# Side-chain replacements in a minibinder against a glycerol uptake operon antiterminator

The surface covered by the binder combines exposed loop backbone, small hydrophobic patches and charged side chains on flanking helices. It belongs to the glycerol uptake operon antiterminator regulatory protein from Bacillaceae and is formed mainly by the N-terminal segment and C-terminal portion of the chain shown. The 87-residue minibinder faced it with four β-strands and their connecting loops.

Target sequence: MVNIVDIVQSQVISSIKNEKDIRKAIDSTANITFILTGDIITTKDYIEQLKRAGKMTFVHMDFIEGLANTRSAITYIAKVWKPQGIITTKSNLIKYAKEEGLMTIQRIFLIDRNAIKKGIEIAHNCKPDAIEVLPGLMPTVIDELTKITNLPIIAGGLISNKEEILNGLRAGALAVSSGDPSLWNLEL

Starting binder sequence: MKAEEVAEELKEKFPFPIENPEEVVEFLKEKADELMGKDDKAEFSKQFDEKTGYLQVRIKSEKGVYKVLVKSSGKVKIIPLEKRKKR

Predicted structure:
């Protein structure tokens, strides 16, 4: 079985926030793409374009208009859209997605230490393939997280330059995501 | 070149998926001088997921971090992440 760590070729993940940036993601060296835009009508086409170009695609469910947070929505995504996986803040959707054989990324916000502790406990209970932590500009927290969880960590949010990516990777992130297309061709 | 040579030795010496991450850390301790040059001290930390066989070892020194990613497939990548020079 292919797992999320095995599919990481570039340590930089393209986070597509606008349809206009799909071509830039296709043409980039970032082999993993997070889809943060679209709706129940348009997102399937985005996934198909990216998959045809060889990208490993993850749908960020929290951002897709018209998509219900239900088991049947997960089943639909798995059977009709067929992304490699999903990203969500909702642990019940992680569980449903795992049942469908999708890769799963649990989103955790680094608000304060109590929220972080609870987020990690929730992730350990729903057992995603990785966690995405936001904002990605907190290397000390990322480093501490590598010591309290064995789950791979993806850092994202507010990343705007190469040094910030390197800081996240040094701190132990498996990969760093950015919505800034100028960062998608860093060969890391 | 040293990073690639160390990665190949690691792939030859250990079974995949990794069964004993501590043995990999000890191997990397022996190779630290080849990777980073001779430093007074290097700190080692690891993150290991038994279910997937994912192992990450970070070798930290004053020069920066060497990140060793060991995948369940037997692929090994060693990434030098040097720190910026201080003013």
């Amino acid at each position: 079985m292919v797992n999320i760590v095995d599919i990481v070729q570039s340590q930089v993940i393209s986070s597509i926030k606008n349809e206009k940036d799909i071509r830039k993601a296709i043409d980039s060296t970032a082999n993993i793409t997070f889809i943060l835009t679209g709706d129940i009508i348009t997102t399937k086409d985005y996934i198909e374009q990216l998959k045809r170009a060889g990208k490993m695609t993850f749908v960020h469910m929290d951002f897709i208009e018209g998509l219900a947070n239900t088991r049947s929505a997960i089943t639909y995504i798995a059977k009709v859209w067929k992304p490699q996986g999903i990203i969500t803040t909702k642990s019940n959707l992680i569980k449903y997605a795992k049942e469908e054989g999708l890769m799963t990324i649990q989103r955790i916000f680094l608000i304060d230490r109590n929220a972080i502790k609870k987020g990690i406990e929730i992730a350990h209970n729903c057992k995603p393939d990785a966690i995405e932590v936001l904002p990605g500009l907190m290397p000390t927290v990322i480093d501490e997280l590598t010591k309290i969880t064995n789950l791979p960590i993806i850092a994202g949010g507010l990343i705007s330059n190469k040094e910030e990516i390197l800081n996240g990777l040094r701190a132990g992130a498996l990969a760093v995501s950015s919505g800034d297309p100028s960062l998608w061709n860093l060969e890391l | 070149m040293k990073a690639e040579e160390v990665a190949e030795e690691l792939k030859e010496k250990f079974p995949f998926p990794i069964e004993n991450p501590e043995e990999v850390v000890e191997f990397l301790k022996e190779k630290a001088d080849e990777l980073m040059g001779k430093d007074d001290k290097a700190e080692f930390s690891k993150q290991f997921d038994e279910k997937t066989g994912y192992l990450q070892v970070r070798i930290k020194s004053e020069k920066g971090v060497y990140k060793v990613l060991v995948k369940s497939s037997g692929k090994v990548k060693i990434i030098p992440l040097e720190k910026r020079k201080k003013r």

All structures and binding outcomes described here were computed, and none was measured experimentally. Each variant was made from, and compared with, the best design up to that point, termed the reference. Replacements always refer to the binder, and target residues are identified as such.

## 1. D49->V

Binder D49, in the first strand, only grazed target N150. Predicted binding was reduced with valine, and the starting design remained the reference. Valine packed more fully against target N150, so the contacts did not explain the decline.

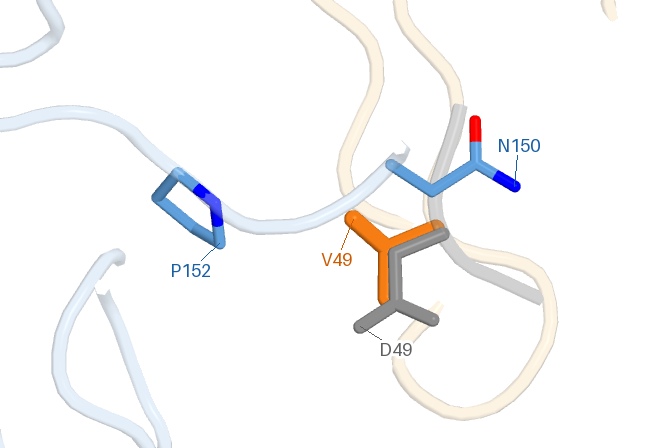
D49->V is shown near target N150 and P152, with the old side chain gray, the new one orange and target residues blue. Throughout, dashed lines are the polar contacts of just the one model drawn; the discussion ignores those that don't recur across predictions.

## 2. R58->Q

Binder R58, in the second strand, formed a salt bridge with target D143, hydrogen-bonded to target T146 and the backbone of R170 and A171, and lay against A171 and G172. Predicted binding was essentially unchanged, and the replacement was not kept.

Glutamine retained only the bond to the target R170 backbone. Elsewhere, binder Q56 lost its packing against target G172, while binder K77 gained a hydrogen bond to target Q11 and binder I79 met target L188. These gains may have offset the losses, and the salt bridge appeared dispensable.

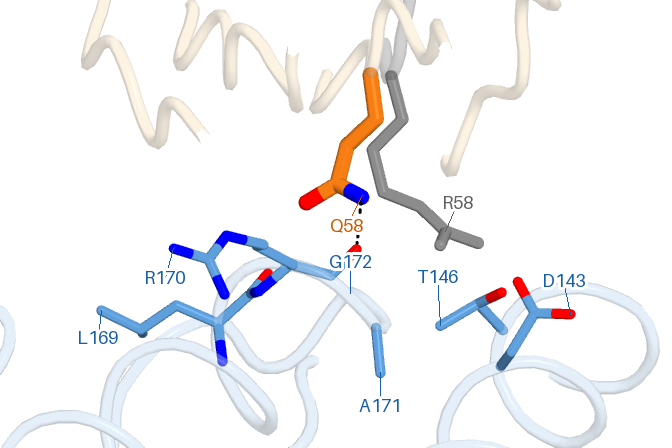
R58->Q is shown with target D143, T146 and L169 through G172.

## 3. Q56->T

Binder Q56, also in the second strand, rested against target G172 and hydrogen-bonded to its backbone. Threonine was expected to reduce affinity and was discarded. It made no lasting target contact, and binder K67 lost its bond to the target L169 backbone. The short, branched side chain probably could not reach the target loop, where glycine leaves the main chain accessible.

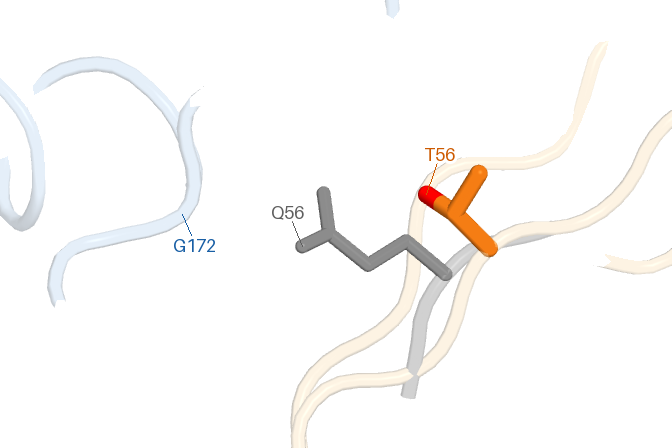
Q56->T is shown beside target G172.

## 4. Q47->L + Q56->H + S72->P

Binder Q47, in the first strand, packed against target T146 and N150 and hydrogen-bonded to the backbone of T149 and L151. Binder Q56 engaged target G172, and binder loop residue S72 hydrogen-bonded to target N3 and D6.

By the model, this variant was far less likely to bind, and it was dropped. No reliable bound arrangement emerged. Leucine and proline side chains cannot supply the original hydrogen bonds, a plausible cause, although the three effects could not be separated.

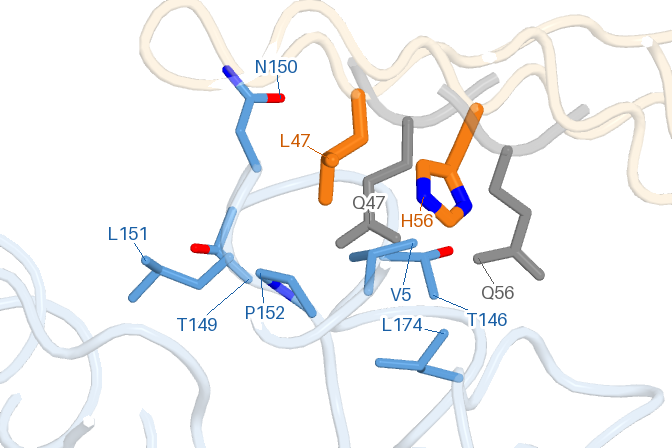
Q47->L and Q56->H are shown amid target residues including T146, T149, N150 and L151.

## 5. Q47->M + Q56->S + K71->R

Both binder glutamines bonded to target loop backbone, while binder K71, in the third strand, lay along target V5 and D6 and bonded to the V8 backbone. Predicted binding fell sharply, so the reference stood.

The binder could not be placed with confidence. Methionine lacks glutamine's amide, serine lacks its reach, and arginine has a broader tip than lysine. Any of these differences may have contributed.

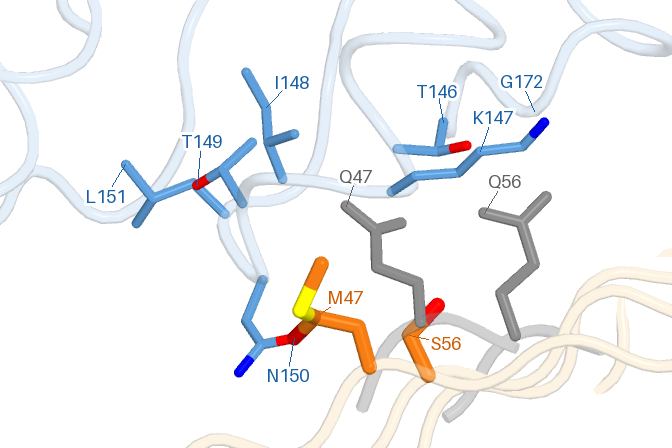
Q47->M and Q56->S are shown with target T146 through L151 and G172.

## 6. R58->K + E82->D + R84->A

Binder R58 paired with target D143, and binder E82, in the fourth strand, bonded through its own backbone to target R170. Binder loop residue R84 brushed target E163. The combination was expected to reduce affinity and was not adopted.

Lysine preserved the contacts of arginine except the bond to the target R170 backbone. Aspartate kept the main-chain bond, and alanine lightly touched target E163 and R170. The missing bond may have mattered, as may aspartate's poor fit to strands or the removal of a positive charge near target E163.

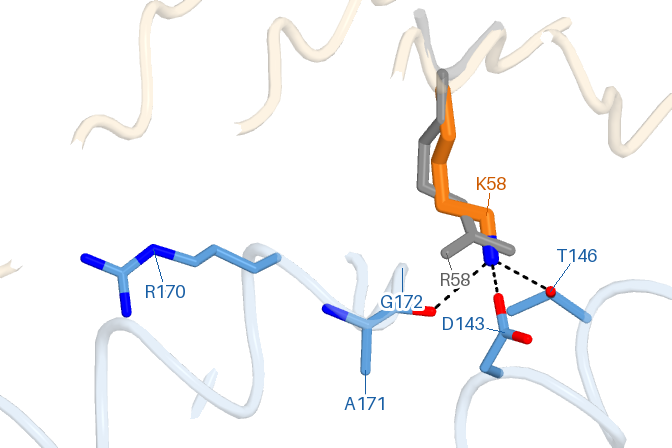
R58->K is shown with target D143, T146 and R170 through G172.

## 7. K46->S + L69->Y + L81->I

Binder K46 (first strand) made marginal contact with target T146, as did binder L69 (third strand) with target Q11 and L174. Binder L81 (fourth strand) nestled against target L169 and R170 and bonded to the latter through its own backbone.

The variant was much less likely to bind, by the model, and was set aside. Its docking was too uncertain to assign contacts. Crowding by tyrosine or altered packing by the β-branched isoleucine were possible explanations.

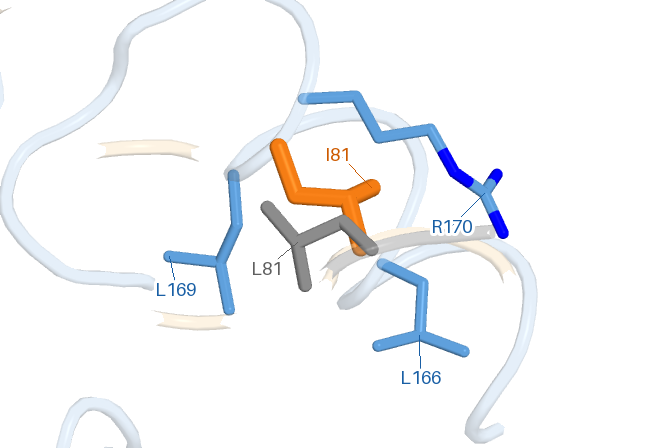
L81->I is shown near target L166, L169 and R170, with the variant superimposed on the reference pose.

## 8. Y54->A + Q56->V + L81->R

Binder Y54, in the second strand, covered target V5 and P152, while binder Q56 met target G172 and binder L81 met target L169 and R170. Predicted binding was greatly reduced, and no replacement was carried forward.

No dependable complex was obtained. Alanine removed an aromatic surface, valine removed an amide, and arginine would bring a like charge toward target R170. Each could have weakened a different part of the interface.

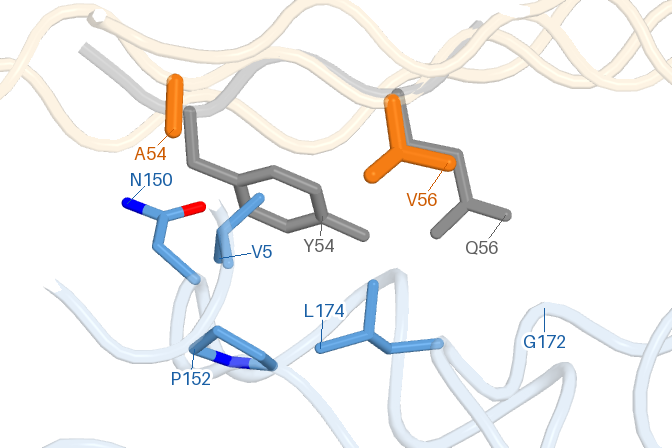
Y54->A and Q56->V are overlaid on the reference pose near target V5, P152, G172 and L174.

## 9. K71->R + S72->A + L81->I

Binder K71 and S72 held the target's N-terminal segment at N3, V5, D6 and V8, and binder L81 leaned on target L169 and R170. These replacements were expected to reduce affinity severely, leaving the reference in place.

The model found no convincing binding mode. Although each exchange was chemically conservative, losing the serine hydroxyl while reshaping two packing side chains may have disturbed both target patches at once.

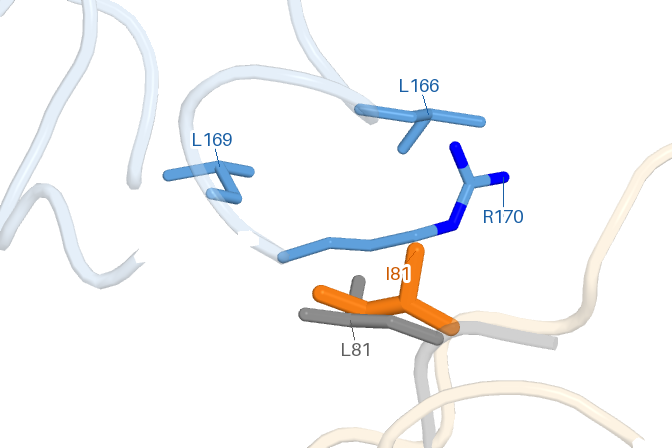
L81->I is shown with target L166, L169 and R170.

## 10. T52->Q

Binder T52, in the loop between the first two strands, made only glancing contact with target N3. Predicted binding was improved, and this variant became the reference.

Glutamine bonded through its backbone to target N3 and through its side chain to the target D129 backbone. Binder Y54 also gained packing against target L174, and binder K77 a hydrogen bond to target Q11. In this background, the benefit may have come from the longer polar side chain, the adjustments elsewhere, or both.

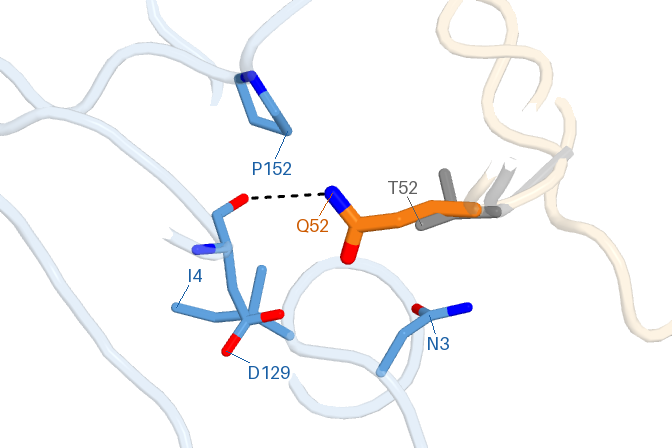
T52->Q is shown with target N3, I4, D129 and P152.

## 11. K67->Y

Binder K67, in the third strand, hydrogen-bonded to the backbone of target L169 and A173. Tyrosine left predicted binding about the same, and lysine was retained.

The ring only skimmed target L169, A173 and L174, and binder K71 lost its packing against target V5. Possible compensation came from binder L69 and R84, which now packed against target L174 and E163, respectively, and from a bond between the binder S72 backbone and target D6.

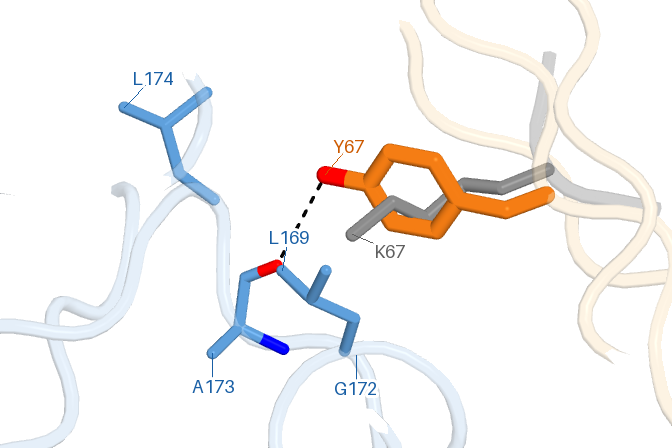
K67->Y is shown with target L169 and G172 through L174.

## 12. Q47->I + Q52->T + L81->I

Binder Q47 bonded to the backbone of target T149 and L151, binder Q52 linked target N3 and D129, and binder L81 contacted target L169 and R170. By the model, binding became far less likely, and the variant was rejected.

Its position on the target was unresolved. Threonine at position 52 had supported a defined interface in the starting design, which suggested that one or both isoleucines accounted for much of the loss.

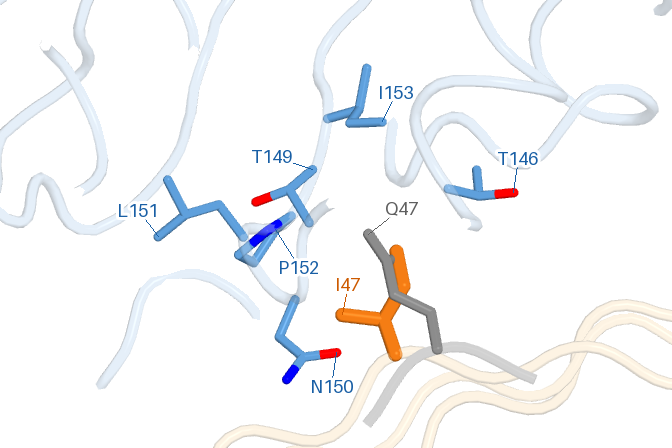
Q47->I is shown with target T146 and T149 through I153.

## 13. Q47->E + R58->K + K67->Y

All three binder residues hydrogen-bonded to target backbone: Q47 at target T149 and L151, R58 at target R170 and A171, and K67 at target L169 and A173. Predicted binding was strongly reduced, and the reference was kept.

New contacts could not be assigned reliably. Glutamate matches glutamine in shape but cannot donate hydrogen bonds to backbone carbonyls, making it a plausible cause. Tyrosine had been tolerated alone, although losses at several positions could have accumulated.

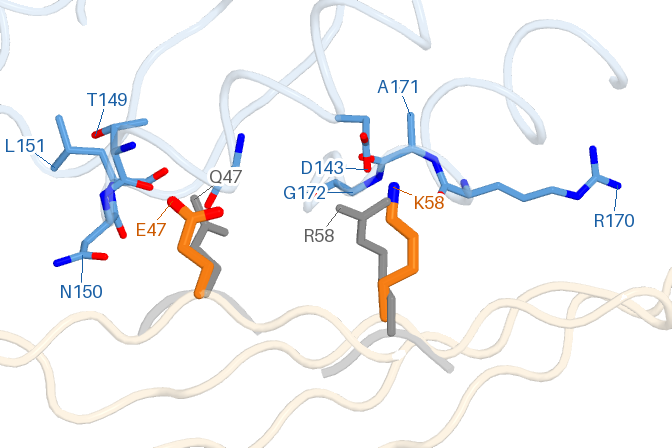
R58->K and Q47->E are overlaid on the reference pose near target D143, T146, T149 through L151 and R170 through G172.

## 14. A3->K + E12->K + E43->K

Binder A3 and E12 lay in the first helix and E43 in the first strand, none in persistent contact with the target. The combination was expected to enhance affinity, and all three lysines joined Q52 in the new reference.

The lysines made no steady target contacts either, so direct interactions did not explain the gain. A more positive binder might better complement the target's acidic groups, or the binder's own fold might have been affected. No single replacement could be credited.

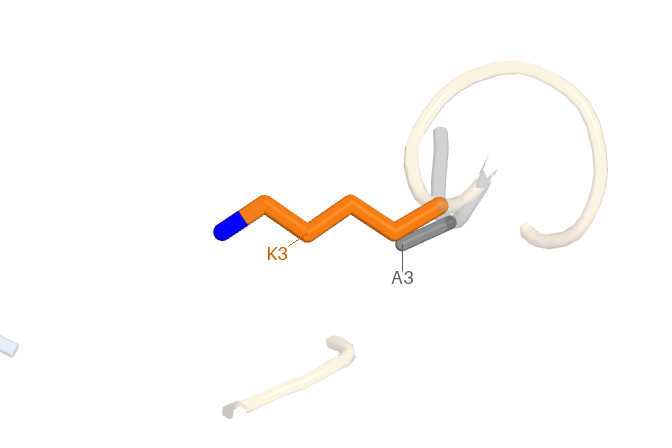
A3->K is shown with no target residue near enough to be drawn.

## 15. Q47->V + R58->K + L81->V

Binder Q47 engaged the target loop around N150, binder R58 spanned target D143 and the backbone around A171, and binder L81 sat against target L169 and R170. Predicted binding dropped steeply, and these replacements were discarded.

The model did not settle on a trustworthy complex. Valine cannot reproduce glutamine's side-chain hydrogen bonds and reaches less far than leucine, so either valine may have contributed, possibly together with the lysine.

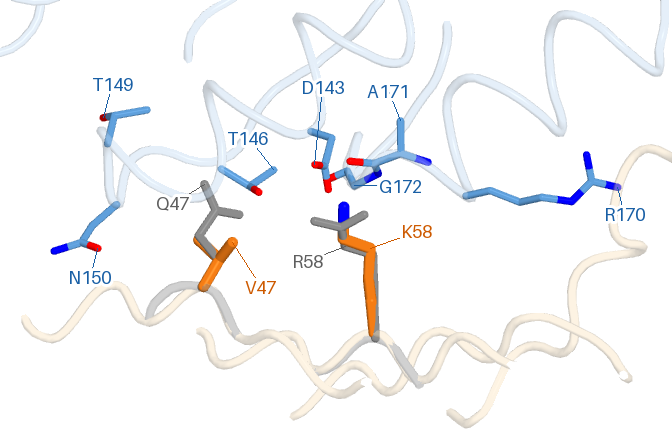
R58->K and Q47->V are superimposed on the reference pose near target D143, T146, N150 and R170.

## 16. Q52->T

Binder Q52 packed against target N3, bonded to it through the binder backbone, and reached the target D129 backbone. Predicted binding was practically unchanged on restoring threonine, and glutamine stayed in the reference.

Threonine scarcely contacted target N3. Binder Y54 lost its packing against target L174, but binder L69 took up that contact and may have compensated. The earlier advantage of glutamine thus appeared to depend on the surrounding sequence.

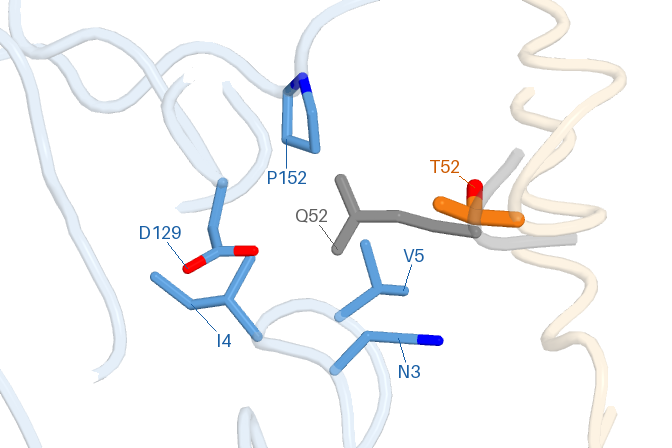
Q52->T is shown with target N3 through V5, D129 and P152.

## 17. P80->A

Binder P80, in the fourth strand, had no sustained target contact, unlike its neighbors I79 and L81. The alanine variant was about as likely to bind, by the model, and was not adopted. Alanine also made no steady contact, suggesting that the proline ring mattered little to the interface.

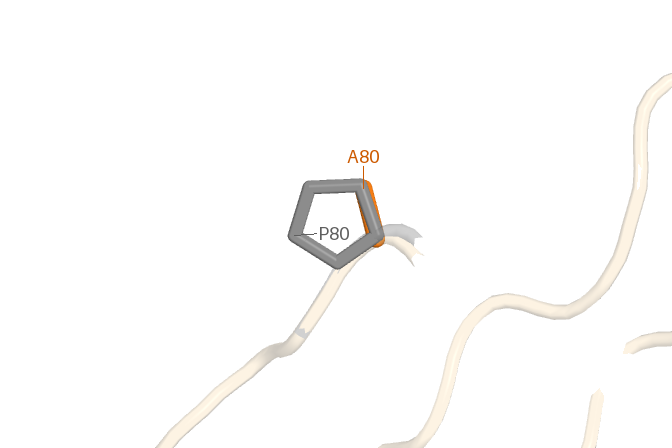
P80->A is shown with no target residue within drawing range.

## The best design and what the target favors

The best design carried A3->K + E12->K + E43->K + T52->Q. Its predicted binding was greatly improved over the start, and its interface was modelled with confidence.

Final binder sequence: MKKEEVAEELKKKFPFPIENPEEVVEFLKEKADELMGKDDKAKFSKQFDEKQGYLQVRIKSEKGVYKVLVKSSGKVKIIPLEKRKKR

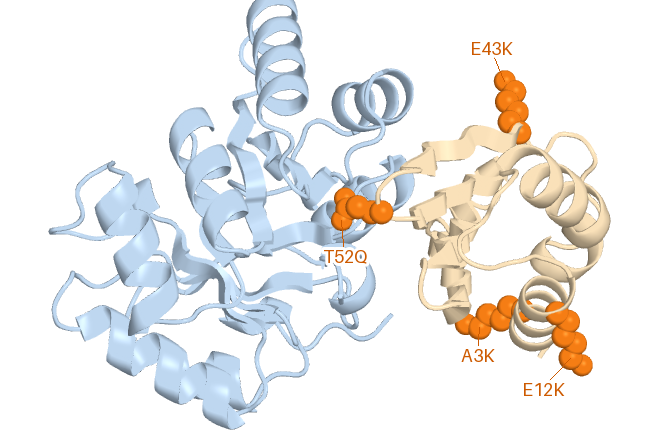
The final complex is shown with the target pale blue, the binder pale orange and side chains that differ from the start as orange spheres.

The predictions favored polar side chains long enough to hydrogen-bond to the target's exposed loop backbone. The clearest case was binder Q56 at target G172, where threonine alone reduced predicted binding. Binder Q47 appeared to serve similarly at target T149 and L151, and binder Q52 offered a context-dependent benefit near target N3 and D129. Around these bonds, the favored design placed aromatic Y54 over target V5, P152 and L174, aliphatic L81 against target L169 and R170, and K71 and the small hydroxyl-bearing S72 along the target's N-terminal segment. Three lysines outside the interface were favored as a group.

The predictions argued against shortening binder Q56, placing valine at binder position 49, or altering several contact residues together, even conservatively. Every variant that replaced binder Q47, Y54, K71, S72 or L81 lost heavily in predicted binding, but none of these positions was changed alone, so their individual importance remained an inference. By contrast, R58->Q, K67->Y and P80->A were each tolerated singly, without predicted gain.